A phenylalanine was the one large aromatic side chain in the binding site on NapD, a chaperone from Alphaproteobacteria. It lay on a set of β-strands, among aliphatic, small polar and charged residues.

The target sequence was: MDENIGVISSMIVQTRPEQMIEIETILASFPGIEISTNTPSGKIVVLMEAESDRQLADSMTKIGDIPGVLGVNLVFHHSENAQ

The starting design, a 94-residue minibinder, was: SIIRFRVRIEAEYEDKDGNEENLDVVQTREIKALRDIMQAAEDVVEFAFSYVPPGATVKSTSPELEVDDDSEEGRYVYLKLKALISALMASYVN

All structures and outcomes described here were computed, and none was measured in an experiment.

The binder met these strands mainly through helix 2. Its K82 and A83 lay against that phenylalanine, target F76, while its L84 met target L47 and its A87 met target V75. Binder Y76 hydrogen-bonded to target E49, binder K80 paired with target E34, and helix 1 contributed M38 and E42. Each trial mutated the incumbent, meaning the best binder so far.

Trial 1 made E72D+S91L in helix 2. E72 had no lasting contact with the target, and S91 only grazed target I12, K43 and V45. The prediction was essentially unchanged binding, so the incumbent stayed. L91 rested against target T39, K43 and V45, while binder A90 lost its contact with target V75. The gain and loss may have offset each other.

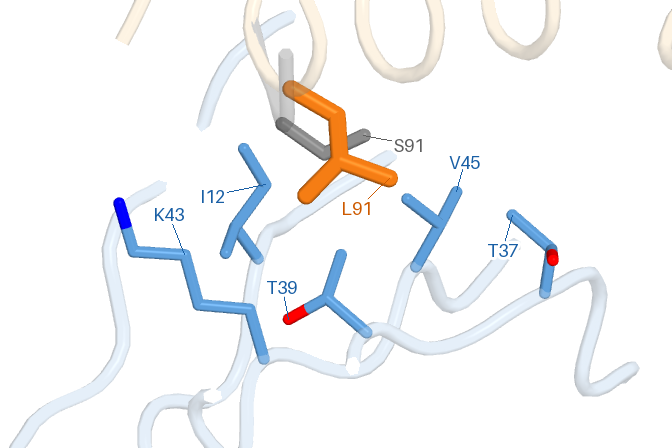
S91L beside target I12, T37, T39, K43 and V45, with the old side chain in gray, the new one in orange and target residues in blue. Only one of the repeated predictions is pictured each time, with dashes for its possible hydrogen bonds; only those that persist from model to model count as bonds in the text.

Trial 2 made L88Q+N94D. L88, in helix 2, leaned on target V45, and N94, in the terminal loop, brushed target K43. With these mutations, predicted affinity held steady, and neither was kept. Q88 hydrogen-bonded to target S36, and D94 formed a salt bridge with target K43. Polar groups must shed water to pair up, which may explain why the new bonds brought no net benefit.

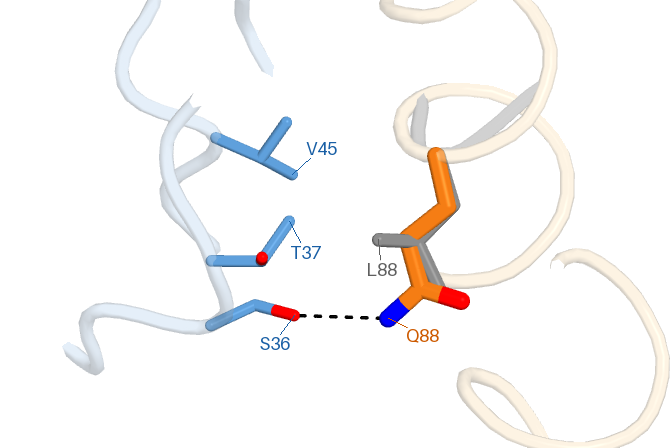
L88Q with target S36, T37 and V45.

Trial 3, K82G, removed a helix 2 side chain that lay against target F76. The modelled binder became neither more nor less sticky, and the lysine stayed. G82 scarcely reached the ring, suggesting that the lysine's contact had contributed little.

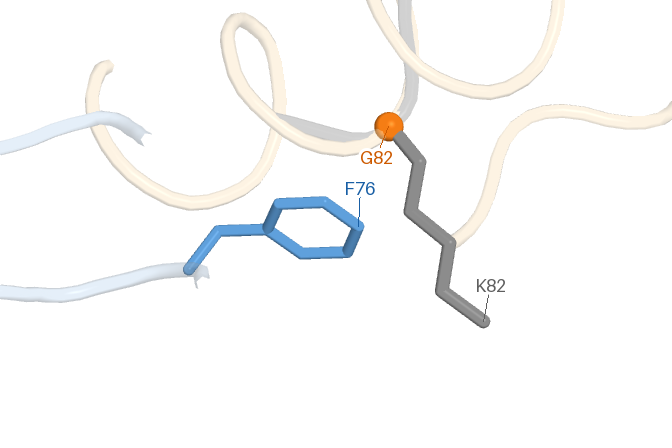
K82G next to target F76.

Trial 4 made L79H+N94L. L79, in helix 2, touched target I5, I8 and H78, while N94 skimmed target K43. This variant's computed affinity was about level with the incumbent's, and it was set aside. H79 contacted target H78 and hydrogen-bonded to it, perhaps compensating for lost packing on the two isoleucines. L94 only grazed the target.

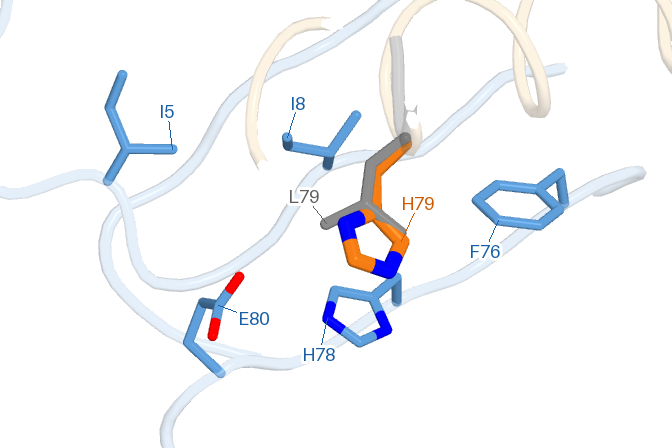
L79H among target I5, I8, F76, H78 and E80.

Trial 5, A87Y, replaced the helix 2 alanine that sat against target V75. The prediction was much weaker binding, and the mutation was rejected. The variant could not be placed reliably on the target, so its contacts were unknown. A likely explanation is that the helix ran too close to the strands here to admit a tyrosine ring.

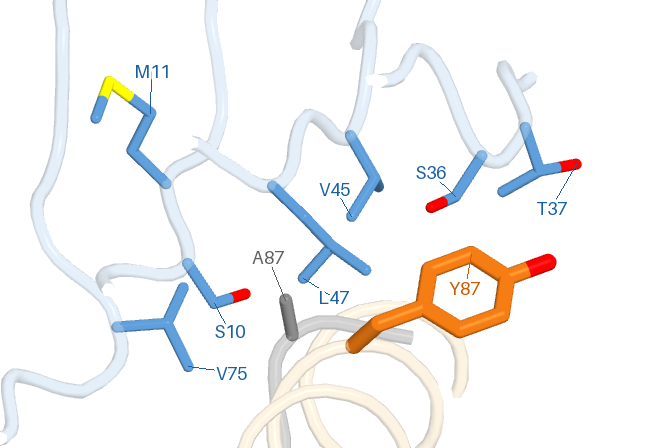
A87Y with target residues including S10, V45, L47 and V75.

Trial 6 made R75N+M89A in helix 2. R75 formed a salt bridge with target E80, and M89 had no consistent target contact. With this pair, predicted affinity rose, and the variant became the incumbent. N75 hardly reached target E80, and A89 still had no partner, but contacts appeared elsewhere: binder L79 met target F76, binder L88 met target T37, and binder V93 made a backbone hydrogen bond to target K43. The helix may have settled differently, although neither mutation could be credited alone.

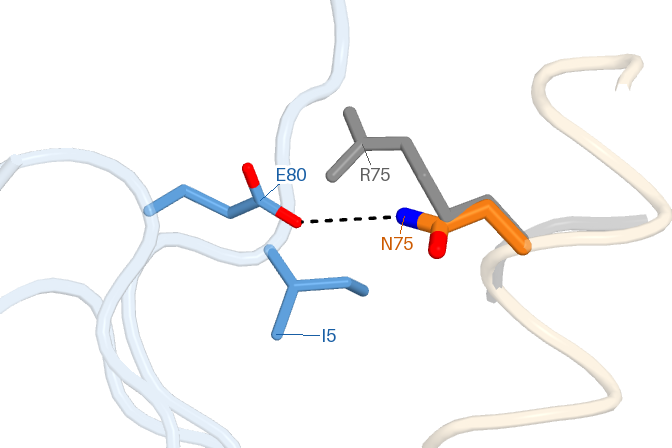
R75N near target I5 and E80.

Trial 7, E42N, changed a helix 1 glutamate that hydrogen-bonded to target S36. It left the modelled binder less sticky and was dropped. N42 bonded to both the side chain and backbone of target S36, yet binder L79 lost target F76, binder L88 lost target T37, and binder S91 lost a backbone hydrogen bond to target K43. The shorter side chain may have reached its partner at the cost of shifting helix 2. A mutation therefore needs judging across the whole interface.

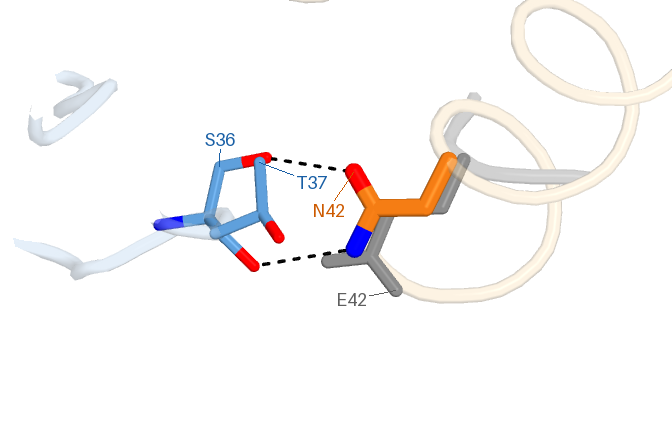
E42N beside target S36 and T37.

Trial 8 made L79Q+A83L in helix 2. L79 contacted target I8, F76 and H78, while A83 touched target F76 and made a backbone hydrogen bond to target S10. The variant's predicted affinity declined sharply, and the incumbent stood. No dependable bound arrangement emerged. Crowding by leucine at the close approach to target S10 was a plausible cause, but L79Q may also have contributed.

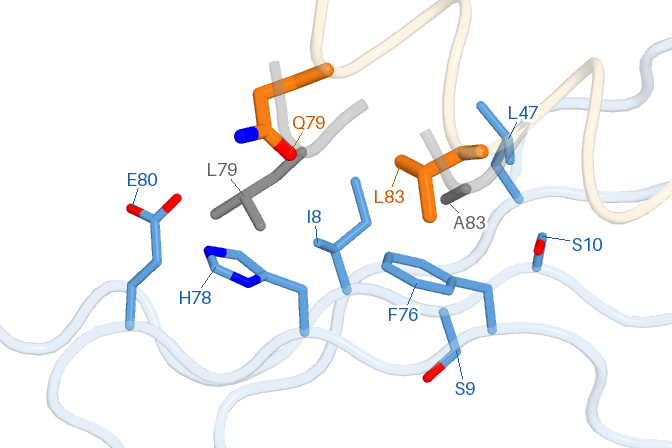
L79Q+A83L with target residues including I8, S10, F76 and H78.

Trial 9 made A83D+L88K, replacing the alanine beside target S10 and F76 and the leucine against target T37 and V45. The prediction was a large loss of binding, and both mutations were discarded. The binder's position was too uncertain to assign contacts. Burying a charge without a partner is costly, and either new residue could have paid that price.

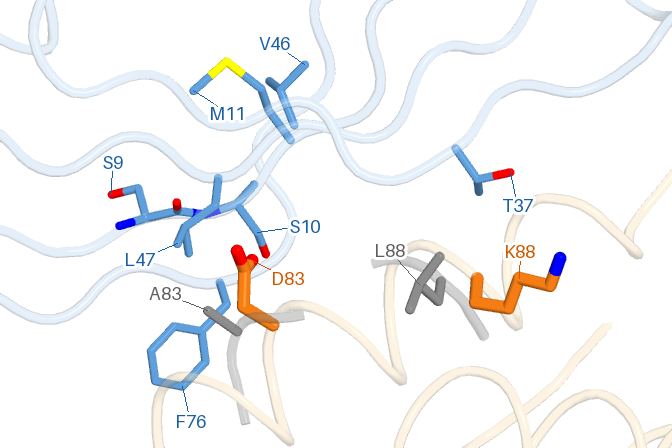
A83D+L88K, laid onto the earlier design's pose, with target residues including S10, T37, L47 and F76.

Trial 10, A87L, returned to the alanine facing target V75. With leucine there, expected affinity fell steeply, and alanine was retained. The complex had no trustworthy geometry. Leucine would ordinarily suit a valine neighbour, so size seemed a likelier problem than polarity.

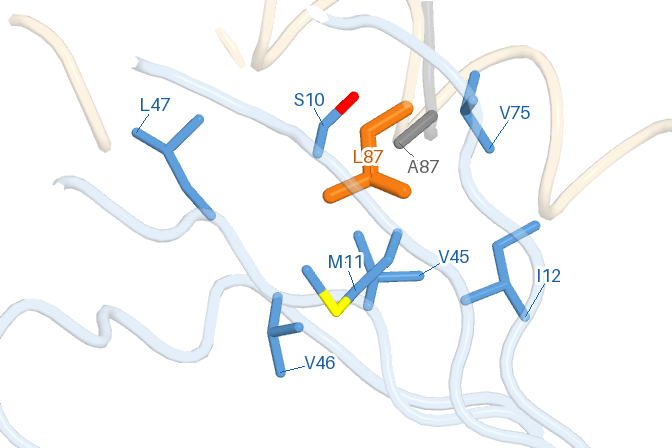
A87L with target residues including S10, I12, V45 and V75.

Trial 11, A87I, put a β-branched side chain at the same contact with target V75. It made the modelled binder far less sticky and was not kept. Again, no convincing placement was found. Tyrosine, leucine and isoleucine differ in shape but are all much larger than alanine, so their shared outcome pointed to a lack of room.

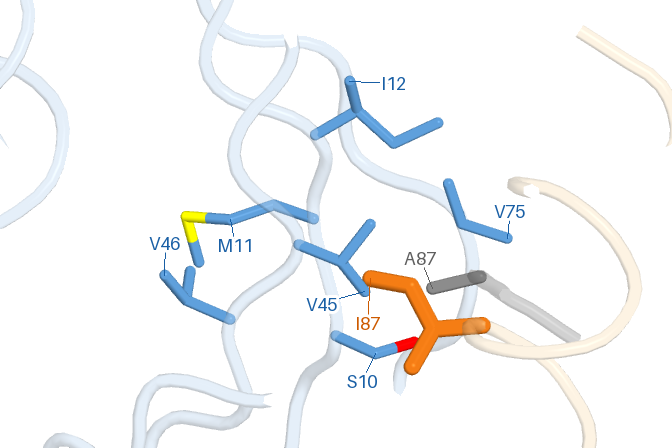
A87I with target residues including S10, M11, V45 and V75.

Trial 12 made S86V+A90Q in helix 2. S86 lightly touched target V75 and F76, and A90 rested on target V75. Computed affinity held steady for this variant, leaving the incumbent in place. Both new residues contacted target V75, and binder M38 gained target I35. However, binder L79 lost target F76, and binder S91 and V93 lost their backbone hydrogen bonds to target K43. Positions 86 and 90 apparently had more room than 87, but filling it seemed only to trade contacts.

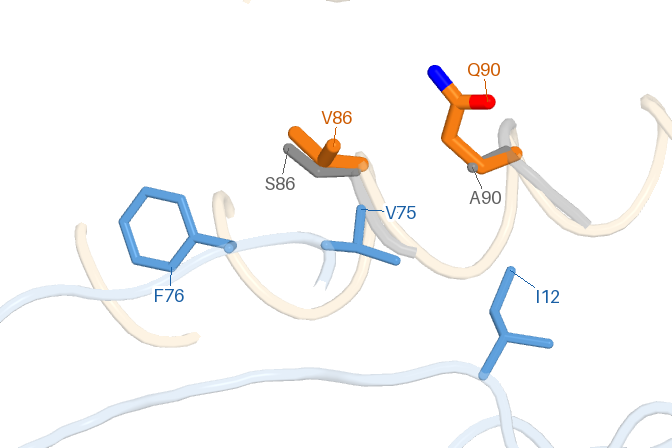
S86V+A90Q near target I12, V75 and F76.

Trial 13 made N75K+L79N. N75 was in marginal contact with target E80, and L79 lay against target I8, F76 and H78. The prediction was stronger binding, and this variant became the incumbent. K75 had no stable target contact, and N79 kept only target H78. Binder K80 gained a salt bridge to target E49, while binder A90 lost target V75. The new charge pair may have helped, but the contacts did not fully explain the gain or show which mutation produced it.

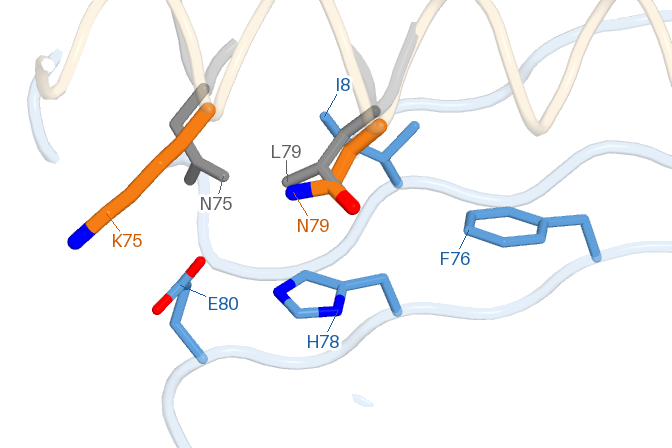
N75K+L79N with target I8, F76, H78 and E80.

Trial 14 made M38Y+A83I. M38, in helix 1, lay across target E34, I35 and S36, and A83 adjoined target S10 and F76. With both mutations, predicted affinity dropped far below the incumbent's, and neither was carried forward. No reliable complex was obtained. Isoleucine crowding position 83 would fit the earlier results with leucine and aspartate, although the tyrosine's effect could not be separated.

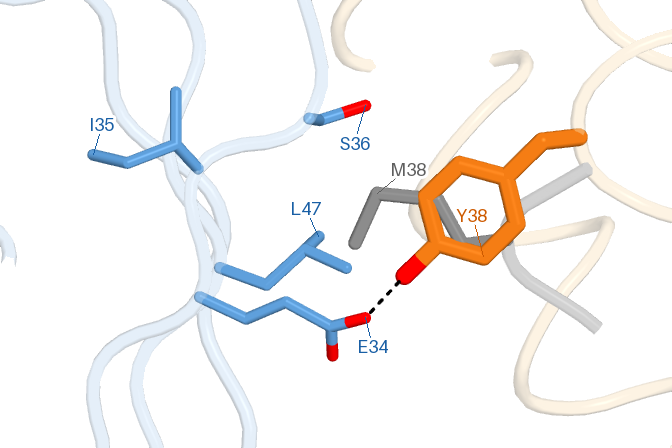
M38Y beside target E34, I35, S36 and L47.

Trial 15 made N79I+A83S. N79 touched target H78, and A83 still met target S10 and F76. The pair left the modelled binder about as sticky as before, so the incumbent remained. I79 reached target I5, I8 and H78, and binder K75 gained a salt bridge to target E80. S83 preserved the alanine's contacts and added hydrogen bonds to the side chain and backbone of target S10. Serine was probably small enough to fit, though the added contacts yielded no net advantage.

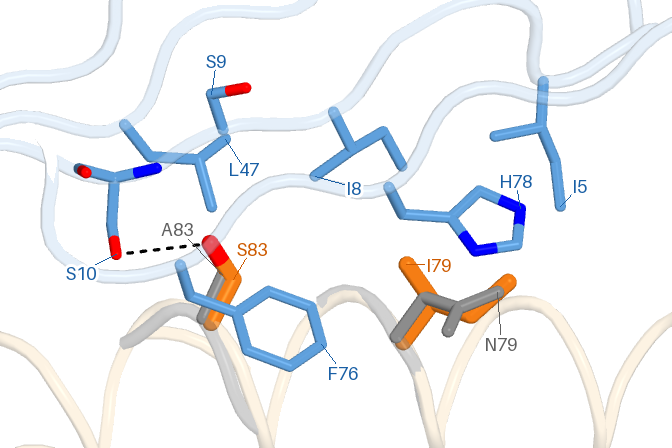
N79I+A83S with target residues including I5, I8, S10, F76 and H78.

Trial 16, L88I, swapped the helix 2 leucine resting on target T37 and V45 for its isomer. Predicted affinity improved, and the variant became the incumbent. I88 only brushed target S36, T37 and V45, so closer packing did not account for the result. The altered branching may have let the helix sit more comfortably, but the contacts left this unresolved.

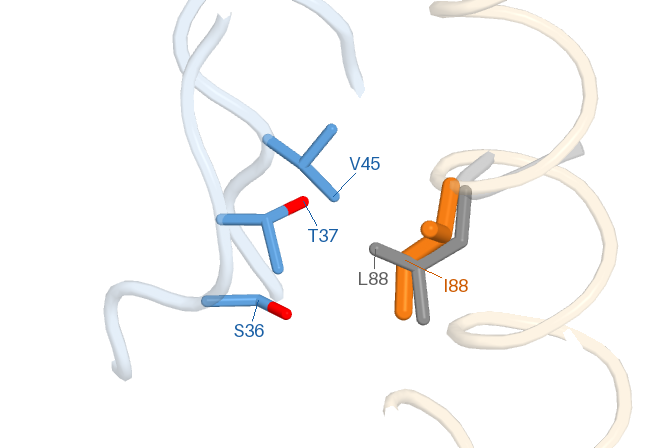
L88I beside target S36, T37 and V45.

That variant was the best overall. It carried R75K+L79N+L88I+M89A relative to the start, had a confidently modelled interface, and was predicted to bind far better than the starting design.

Its sequence was: SIIRFRVRIEAEYEDKDGNEENLDVVQTREIKALRDIMQAAEDVVEFAFSYVPPGATVKSTSPELEVDDDSEEGKYVYNKLKALISAIAASYVN

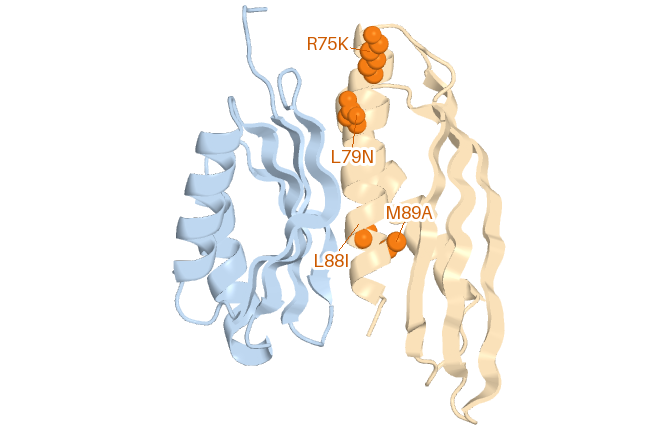
The whole final complex, with the target in pale blue, the binder in pale orange and the side chains that differ from the start as orange spheres.

Against NapD, the predictions favored a helix lying close to the strands, with small side chains at binder position 83, by target S10 and F76, and position 87, by target V75. Alanine suited both, and serine was tolerated at 83 in a paired mutation. Around them, the best design kept hydrophobic L84 on target L47 and M38 across target E34 to S36. Its polar links joined binder Y76 to target E49, binder K80 to target E34, and binder V93, through a backbone hydrogen bond, to target K43. None of those surrounding positions was tested alone. At binder position 42, facing target S36, glutamate was preferred to the shorter asparagine.

Toward the edges, the predictions favored isoleucine over leucine at binder position 88, accepted polar or hydrophobic residues at 79, and required neither a side chain at 82 nor a salt bridge from 75. They argued most clearly against bulk at 87 and, on the evidence of paired mutations, against bulk or charge at 83. Extra contacts alone did not reliably raise predicted affinity, so the priority they suggested was to preserve the close fit of the helix.